Client: My target is a WXG100 family type VII secretion target from an Anaerolineae bacterium. The site lies mostly along its helices.

Target sequence: MSYEEIKLDYGKAEAMIQSFNAGKQQLEQTNSQMKKIADQLQSGALLGKGGQAFTEAITGSLVPSIDKLTEKFEELAGDVQAAINYMQQADRRAKSKF

Starting minibinder, 63 residues: MSKSEKIALKILLAFIEYDIDALKKELEKISKSAGGNGEINKLIKKFDQFIEEFTKEAKEIIE

This is the structural model for those sequences.
């Protein structure tokens, strides 16, 4: 394996970490906006079955599902970091044997 | 839920799917340049699984 091939793999891994972190931040902002919308609807006189079902769909279902996805993106970023650490450790071992 | 409220939820989901699609396009770009790297492929498959699980949950909310 050439040095350029190892460097390319590290650069792609860093780009993946940045992509997962950016996606996480975007989903967190979307969740914050949805919580604000649900709060504004609850502060208004939400009467009747439809308004309650809509607010519950946001706060009880959609927001928690997005939170789960956000956590999974964080997990993926961590998996990429672990792969970087593993590749760096293996590269040092190969060089030290020569 | 009323018809208009179901439409509003679909619009909210469309914004979320736009963000997910943007991330997917970035990952596909990285995957093409990686030329079949096994670790990158595993991460892409894990990402696809998470998106599929989210999509299933989101469809149940709108239904």
């Amino acid at each position: 394996m050439s040095y350029e091939e190892i460097k390319l793999d590290y650069g792609k891994a860093e780009a993946m970490i940045q992509s997962f972190n950016a996606g996480k931040q975007q989903l967190e902002q979307t969740n914050s906006q949805m919580k604000k919308i649900a709060d504004q609807l609850q502060s208004g006189a939400l009467l009747g079955k439809g308004g309650q079902a809509f607010t519950e769909a946001i706060t009880g279902s959609l927001v928690p599902s997005i939170d789960k996805l956000t956590e999974k993106f964080e997990e993926l970023a961590g998996d990429v970091q672990a792969a970087i650490n593993y590749m760096q450790q293996a590269d040092r071992r190969a060089k030290s044997k020569f | 839920m009323s018809k208009s409220e179901k439409i509003a939820l679909k619009i909210l989901l469309a914004f979320i799917e736009y963000d997910i699609d943007a991330l997917k396009k970035e990952l596909e770009k990285i995957s093409k340049s990686a030329g079949g790297n096994g670790e990158i492929n595993k991460l892409i498959k894990k990402f696809d699984q998470f998106i599929e699980e989210f999509t299933k949950e989101a469809k149940e909310i709108i239904e």

Consultant: All the structures and binding effects we discuss are computed predictions, not measurements. The starting binder has two helices and no reliable placement on the target, so its contacts are unknown.

Client: Does Ser33 to Tyr, in the binder's first helix, hurt binding?

Consultant: Yes, it hurts predicted binding. The mutant has no reliable placement either, so contacts cannot explain why.

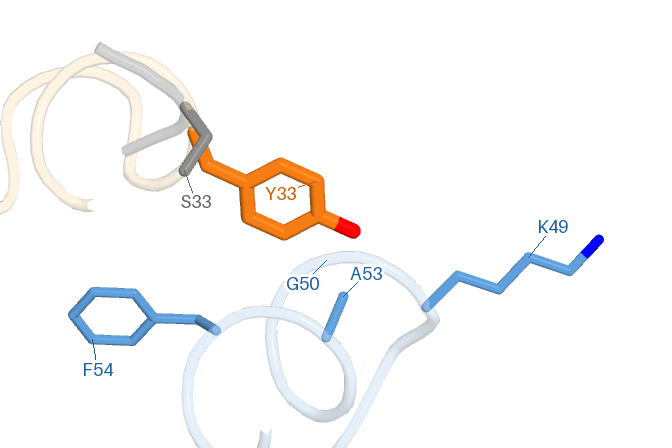
Binder Ser33 to Tyr near target Ala53 and Phe54, with the old binder overlaid on the new pose; the old side chain is gray, the new one orange and target residues blue. Dashes in these pictures mark polar contacts in a single prediction; only those that persist from model to model count as bonds in the text.

Client: I'm considering ordering Ile51 to Phe, in the binder's second helix. Does it bind better or worse than the start?

Consultant: Worse; predicted binding drops. With the larger ring, the binder's position remains uncertain, as does the cause.

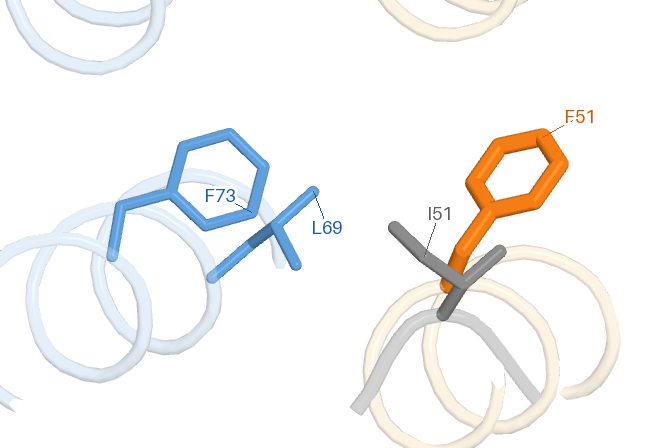
Binder Ile51 to Phe beside target Leu69 and Phe73.

Client: Should I expect Glu5 to Asn, in the binder's first helix, to leave binding intact or change it?

Consultant: Expect a change for the worse. The side chain shortens and loses its charge, but there is no dependable pose to interpret.

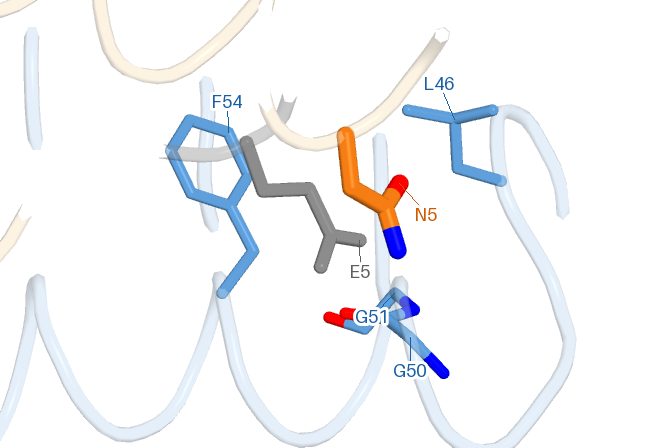
Binder Glu5 to Asn near target Gly50, Gly51 and Phe54.

Client: Briefly: Met1 to Ile, at the binder's nonhelical tip, and binding?

Consultant: Essentially no predicted effect. Ile1 rests against target Ala53 without a clear benefit, so the start remains our working design.

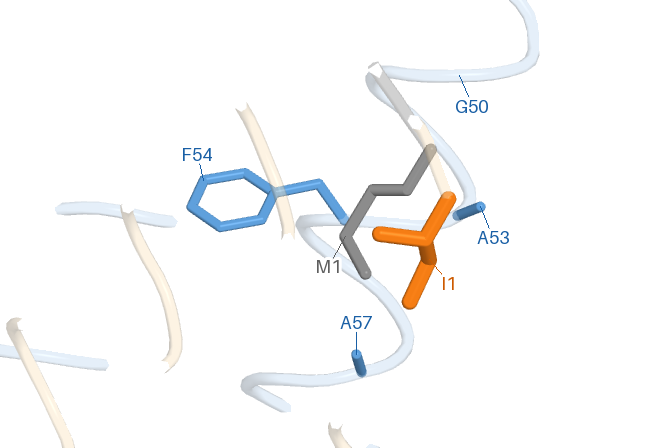
Binder Met1 to Ile near target Ala53, Phe54 and Ala57.

Client: With Phe50 to Tyr in its second helix, does the binder hold more tightly than the working design?

Consultant: Yes, more tightly, by prediction. Tyr50 lies against target Lys72 and Leu76 and hydrogen bonds to Glu75. Tyrosine probably suits this border between nonpolar and charged surface, keeping the ring while adding a hydroxyl for the carboxylate. Tyr50 joins the working design.

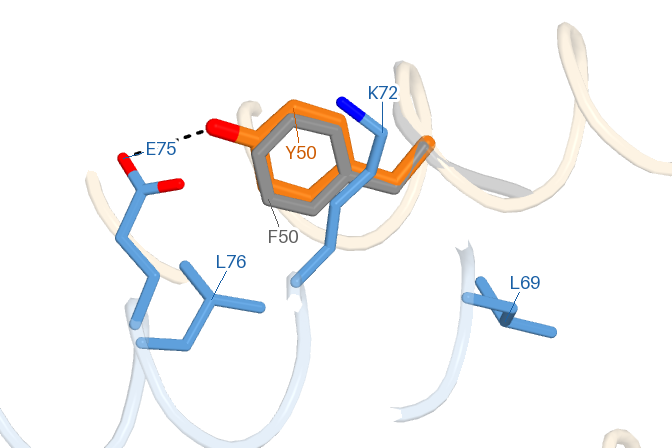
Binder Phe50 to Tyr beside target Lys72, Glu75 and Leu76.

Client: Asn37, in the binder's loop, makes no consistent target contact. Does Asn37 to Pro compromise binding?

Consultant: No, it roughly matches the working design in the predictions. Pro37 meets target Met87 and binder Leu43 gains contact with target Leu76, but binder Tyr50 loses its hydrogen bond. These changes may cancel. Asn37 stays.

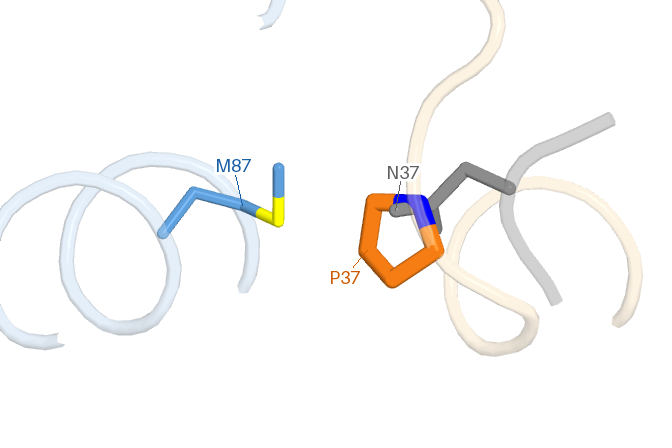
Binder Asn37 to Pro near target Met87, with the old binder overlaid on the new pose.

Client: The binder's Phe54, in the second helix, nestles against target Ser65, Ile66 and Leu69. Does Phe54 to Ala hurt binding?

Consultant: Yes, predicted binding suffers badly, and the binder has no clear placement. A methyl group probably leaves empty much of the space the ring fills.

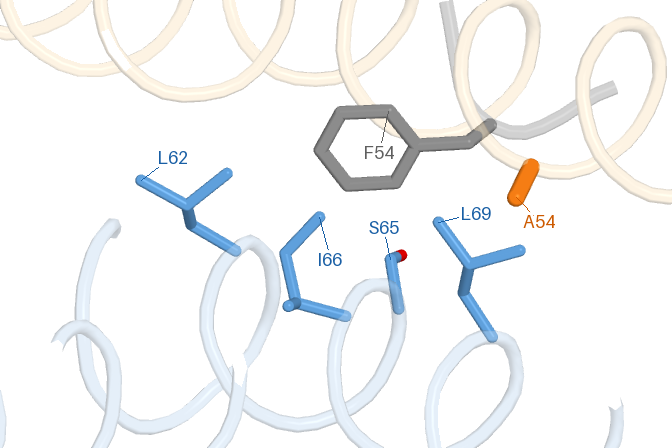
Binder Phe54 to Ala beside target Ser65, Ile66 and Leu69.

Client: Binder Leu12, in the first helix, touches target Met34. If I order Leu12 to Asn, is binding better or worse?

Consultant: Far worse; predicted binding falls and the pose becomes uncertain. Asparagine is similar in size, but burying its polar amide against methionine is likely costly.

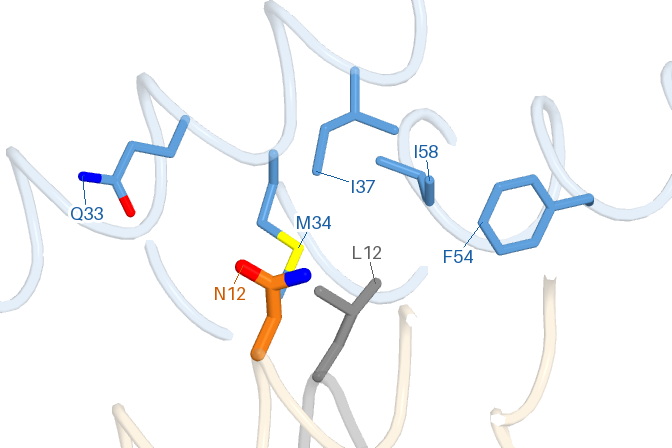
Binder Leu12 to Asn near target Met34, Ile37 and Ile58.

Client: Binder Ala34, late in the first helix, only grazes target Lys12. Should Ala34 to Gly leave binding intact?

Consultant: It should, according to the prediction. Gly34 brushes the same lysine, suggesting the methyl adds little. The working design keeps alanine.

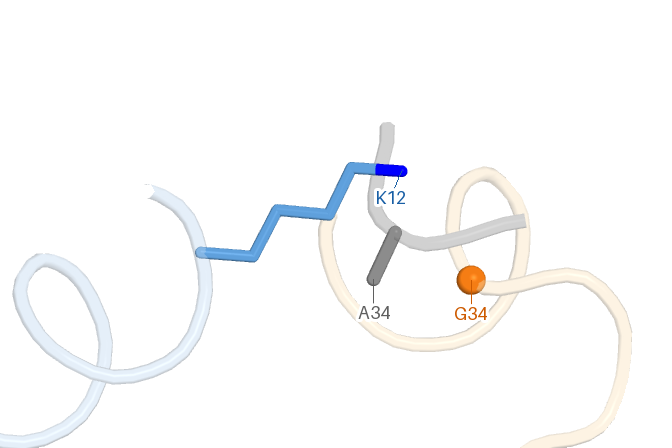
Binder Ala34 to Gly beside target Lys12.

Client: In the working design, Glu5 hydrogen bonds to the backbone of target Gly51 and leans on target Phe54. Briefly: Glu5 to Phe and binding?

Consultant: No real effect is predicted. Phe5 covers target Gly50, Gly51 and Phe54. Glycines leave the backbone accessible to a flat ring, so packing may offset the lost hydrogen bond. Glu5 stays.

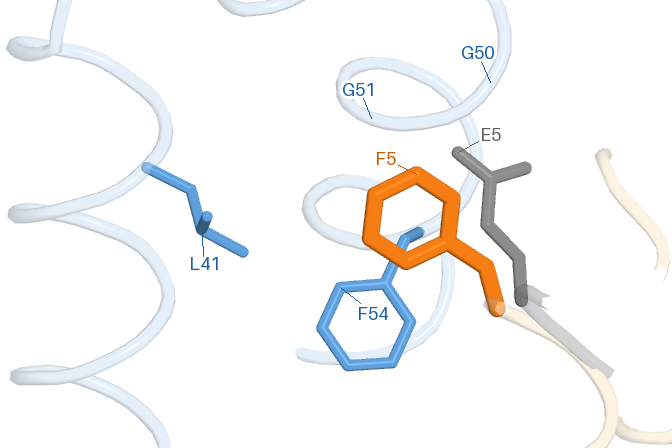
Binder Glu5 to Phe near target Gly50, Gly51 and Phe54.

Client: Binder Glu53, in the second helix, hardly reaches target Lys72. Does the Glu53 to Trp mutant bind more tightly?

Consultant: No, it is predicted to bind less tightly, with no settled pose. So faint a contact explains little, though a negative charge may suit the nearby lysine better than a bulky ring does.

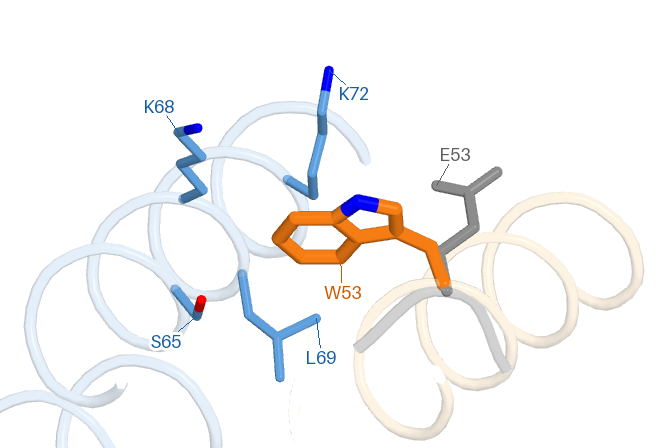
Binder Glu53 to Trp near target Lys68, Leu69 and Lys72.

Client: Back to binder Phe54, against target Ser65, Ile66 and Leu69. Does Phe54 to Leu compromise binding?

Consultant: Yes, severely in the predictions, and the placement becomes unreliable. Since both leucine and alanine fall short, being nonpolar seems insufficient. This spot probably needs the ring's size and flat shape.

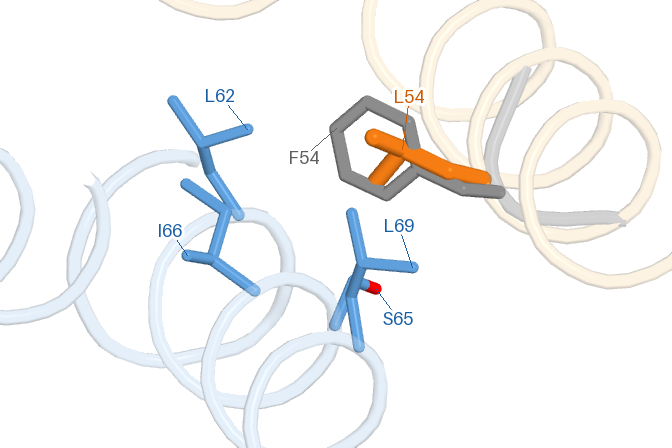
Binder Phe54 to Leu beside target Leu62, Ser65, Ile66 and Leu69.

Client: Leu9, in the binder's first helix, sits against the target's Phe54. Does Leu9 to His hurt binding?

Consultant: Yes, it greatly hurts predicted binding, leaving no trustworthy pose. Histidine has a ring, but is probably too polar to replace leucine in this oily contact.

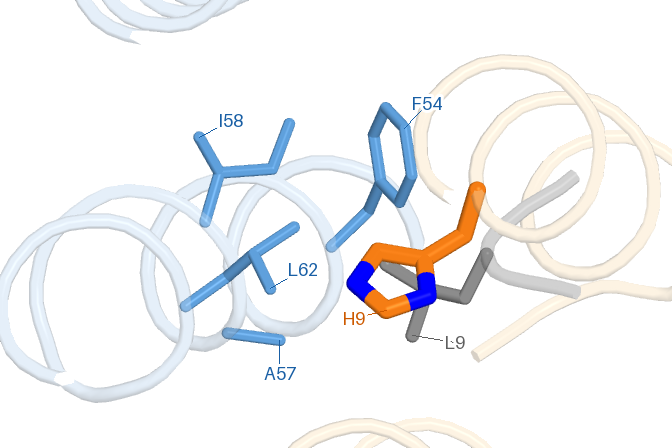
Binder Leu9 to His near target Phe54, Ile58 and Leu62.

Client: Binder Ile61, late in the second helix, contacts target Ala57, Ser61 and Leu62. I'm weighing an order for Ile61 to Gln. Better or worse?

Consultant: Worse; computed binding drops and the binder's position is unclear. A flexible polar side chain likely covers that patch less well than a branched hydrocarbon.

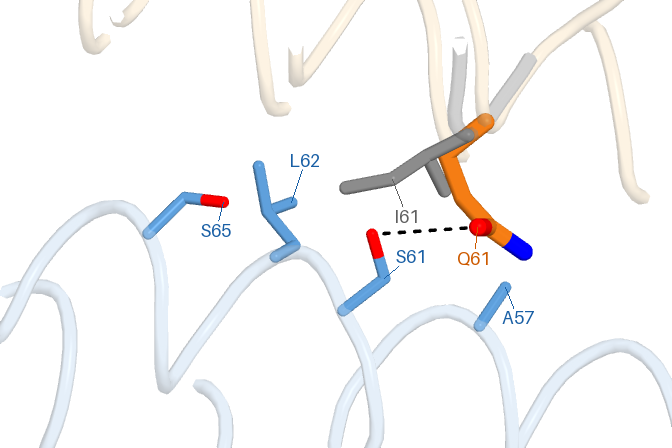
Binder Ile61 to Gln beside target Ala57, Ser61 and Leu62.

Client: The binder's Leu27, in the first helix, presses on target Met16 and Phe20. Should I expect Leu27 to Ala to leave binding intact or change it?

Consultant: Expect it to change for the worse. No convincing pose emerges, and alanine is probably too short to reach those two hydrophobic side chains.

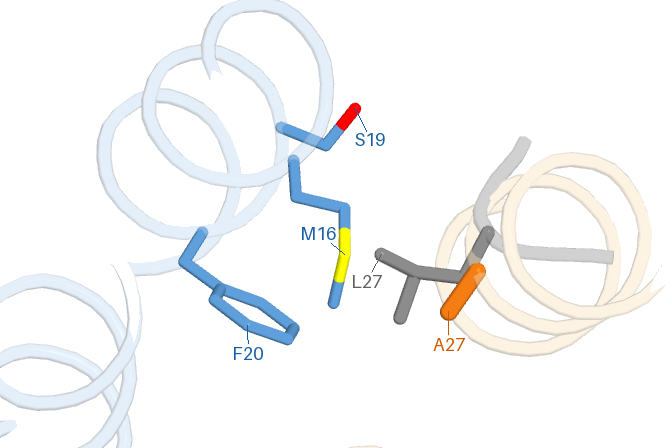
Binder Leu27 to Ala beside target Met16, Ser19 and Phe20.

Client: One turn along, binder Ile30 touches target Lys12, Ala15 and Met16. Briefly: Ile30 to Leu and binding?

Consultant: It improves predicted binding greatly. Leu30 keeps target Ala15 and Met16 but not Lys12, and binder Ile16 loses contact with target Ile66, so the contacts alone don't explain the gain. Leucine branches farther from the backbone, which may suit the helix and the local fit better. The working design now carries Leu30 and Tyr50.

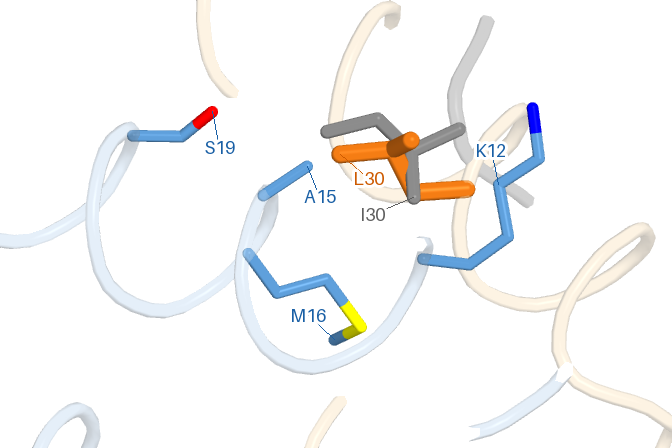
Binder Ile30 to Leu near target Lys12, Ala15 and Met16.

Client: Binder Leu43, in the second helix, meets target Leu76, Asp79 and Val80. Does the Leu43 to Ile mutant bind more tightly than the working design?

Consultant: Yes, much more tightly, as modelled. Ile43 keeps those partners and adds target Phe20, while binder Tyr50 gains packing against target Glu75. Size and hydrophobicity hardly change, so shape is the likely cause. Ile43 is carried forward too.

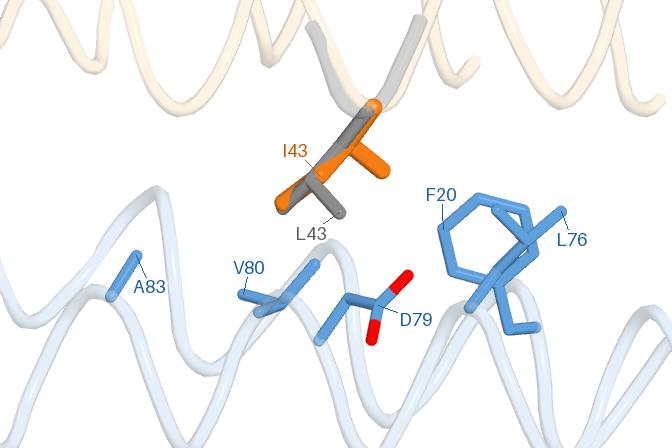
Binder Leu43 to Ile near target Phe20, Leu76, Asp79 and Val80.

Client: Binder Ile20, in the first helix, just skims target Leu69. Does Ile20 to Met compromise binding?

Consultant: No, predicted binding about matches the working design. The longer Met20 reaches target Leu27 and Phe73, but ordering its flexible side chain may cost what the contacts gain. Ile20 stays.

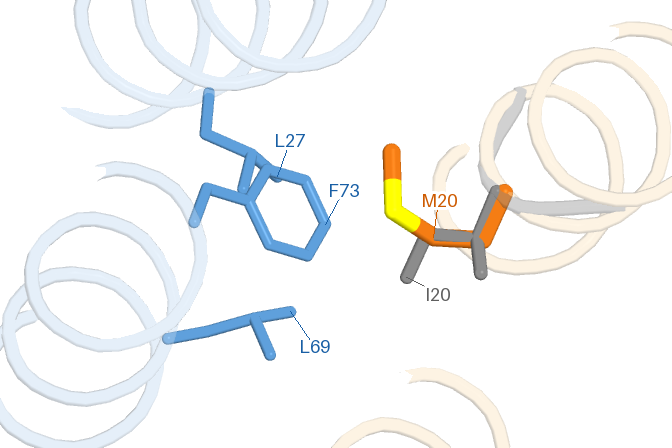
Binder Ile20 to Met near target Leu27, Leu69 and Phe73.

Client: Binder Phe47, in the second helix, lies among target Phe20, Phe73 and Leu76. Does Phe47 to Gln hurt binding?

Consultant: No, predicted binding is essentially unchanged. Gln47 retains target Phe20 and Leu76 but loses Phe73. Binder Ile20 gains target Leu27 and Leu69, and binder Leu27 gains target Ser19, while binder Ile51 loses target Leu69. This repacking may compensate for the missing ring. Phe47 stays.

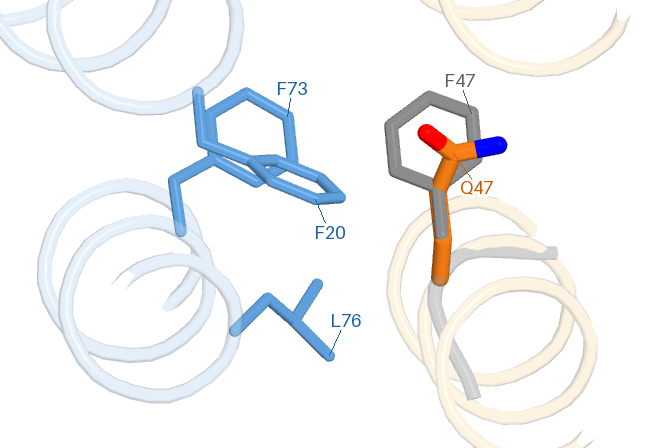
Binder Phe47 to Gln beside target Phe20, Phe73 and Leu76.

Client: Which design comes out best overall?

Consultant: The one combining Phe50 to Tyr, Ile30 to Leu and Leu43 to Ile. It is predicted to bind far better than the start, with a confidently modelled interface.

Final sequence: MSKSEKIALKILLAFIEYDIDALKKELEKLSKSAGGNGEINKIIKKFDQYIEEFTKEAKEIIE

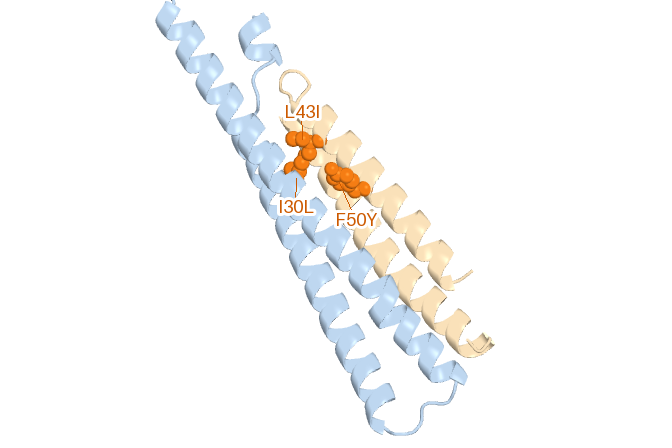
The final complex, with the target pale blue, the binder pale orange and binder Leu30, Ile43 and Tyr50 as orange spheres.

Client: What does this target want from a binder?

Consultant: The predictions favor a long nonpolar face spread over both binder helices. On the first, Leu9 covers target Phe54, Leu12 meets target Met34 and Leu62, and Leu27 and Leu30 share target Met16. On the second, Ile43 bridges target Phe20 and Leu76, Phe54 lays an aromatic ring across target Leu62, Ser65, Ile66 and Leu69, and Ile61 covers target Ala57 and Leu62. Branching matters, and the preference is local: leucine at binder position 30, isoleucine at 43.

Along the charged edge, they favor polar partners. Binder Tyr50 offers its hydroxyl to target Glu75. Binder Lys46 forms salt bridges with target Glu75 and Asp79, and binder Glu57 with target Lys68, although no mutant tests those pairs.

Binder positions 1, 20, 34, 37 and 47 tolerate the replacements tried, so an extra contact is no guarantee of better predicted binding. Position 5 accepts phenylalanine, though asparagine there sets the starting design back, as do Tyr33 and Phe51. Avoid tryptophan at binder position 53, alanine at 27 and glutamine at 61. Above all, the predictions argue against polar side chains at binder positions 9 and 12, and against giving up the ring at 54.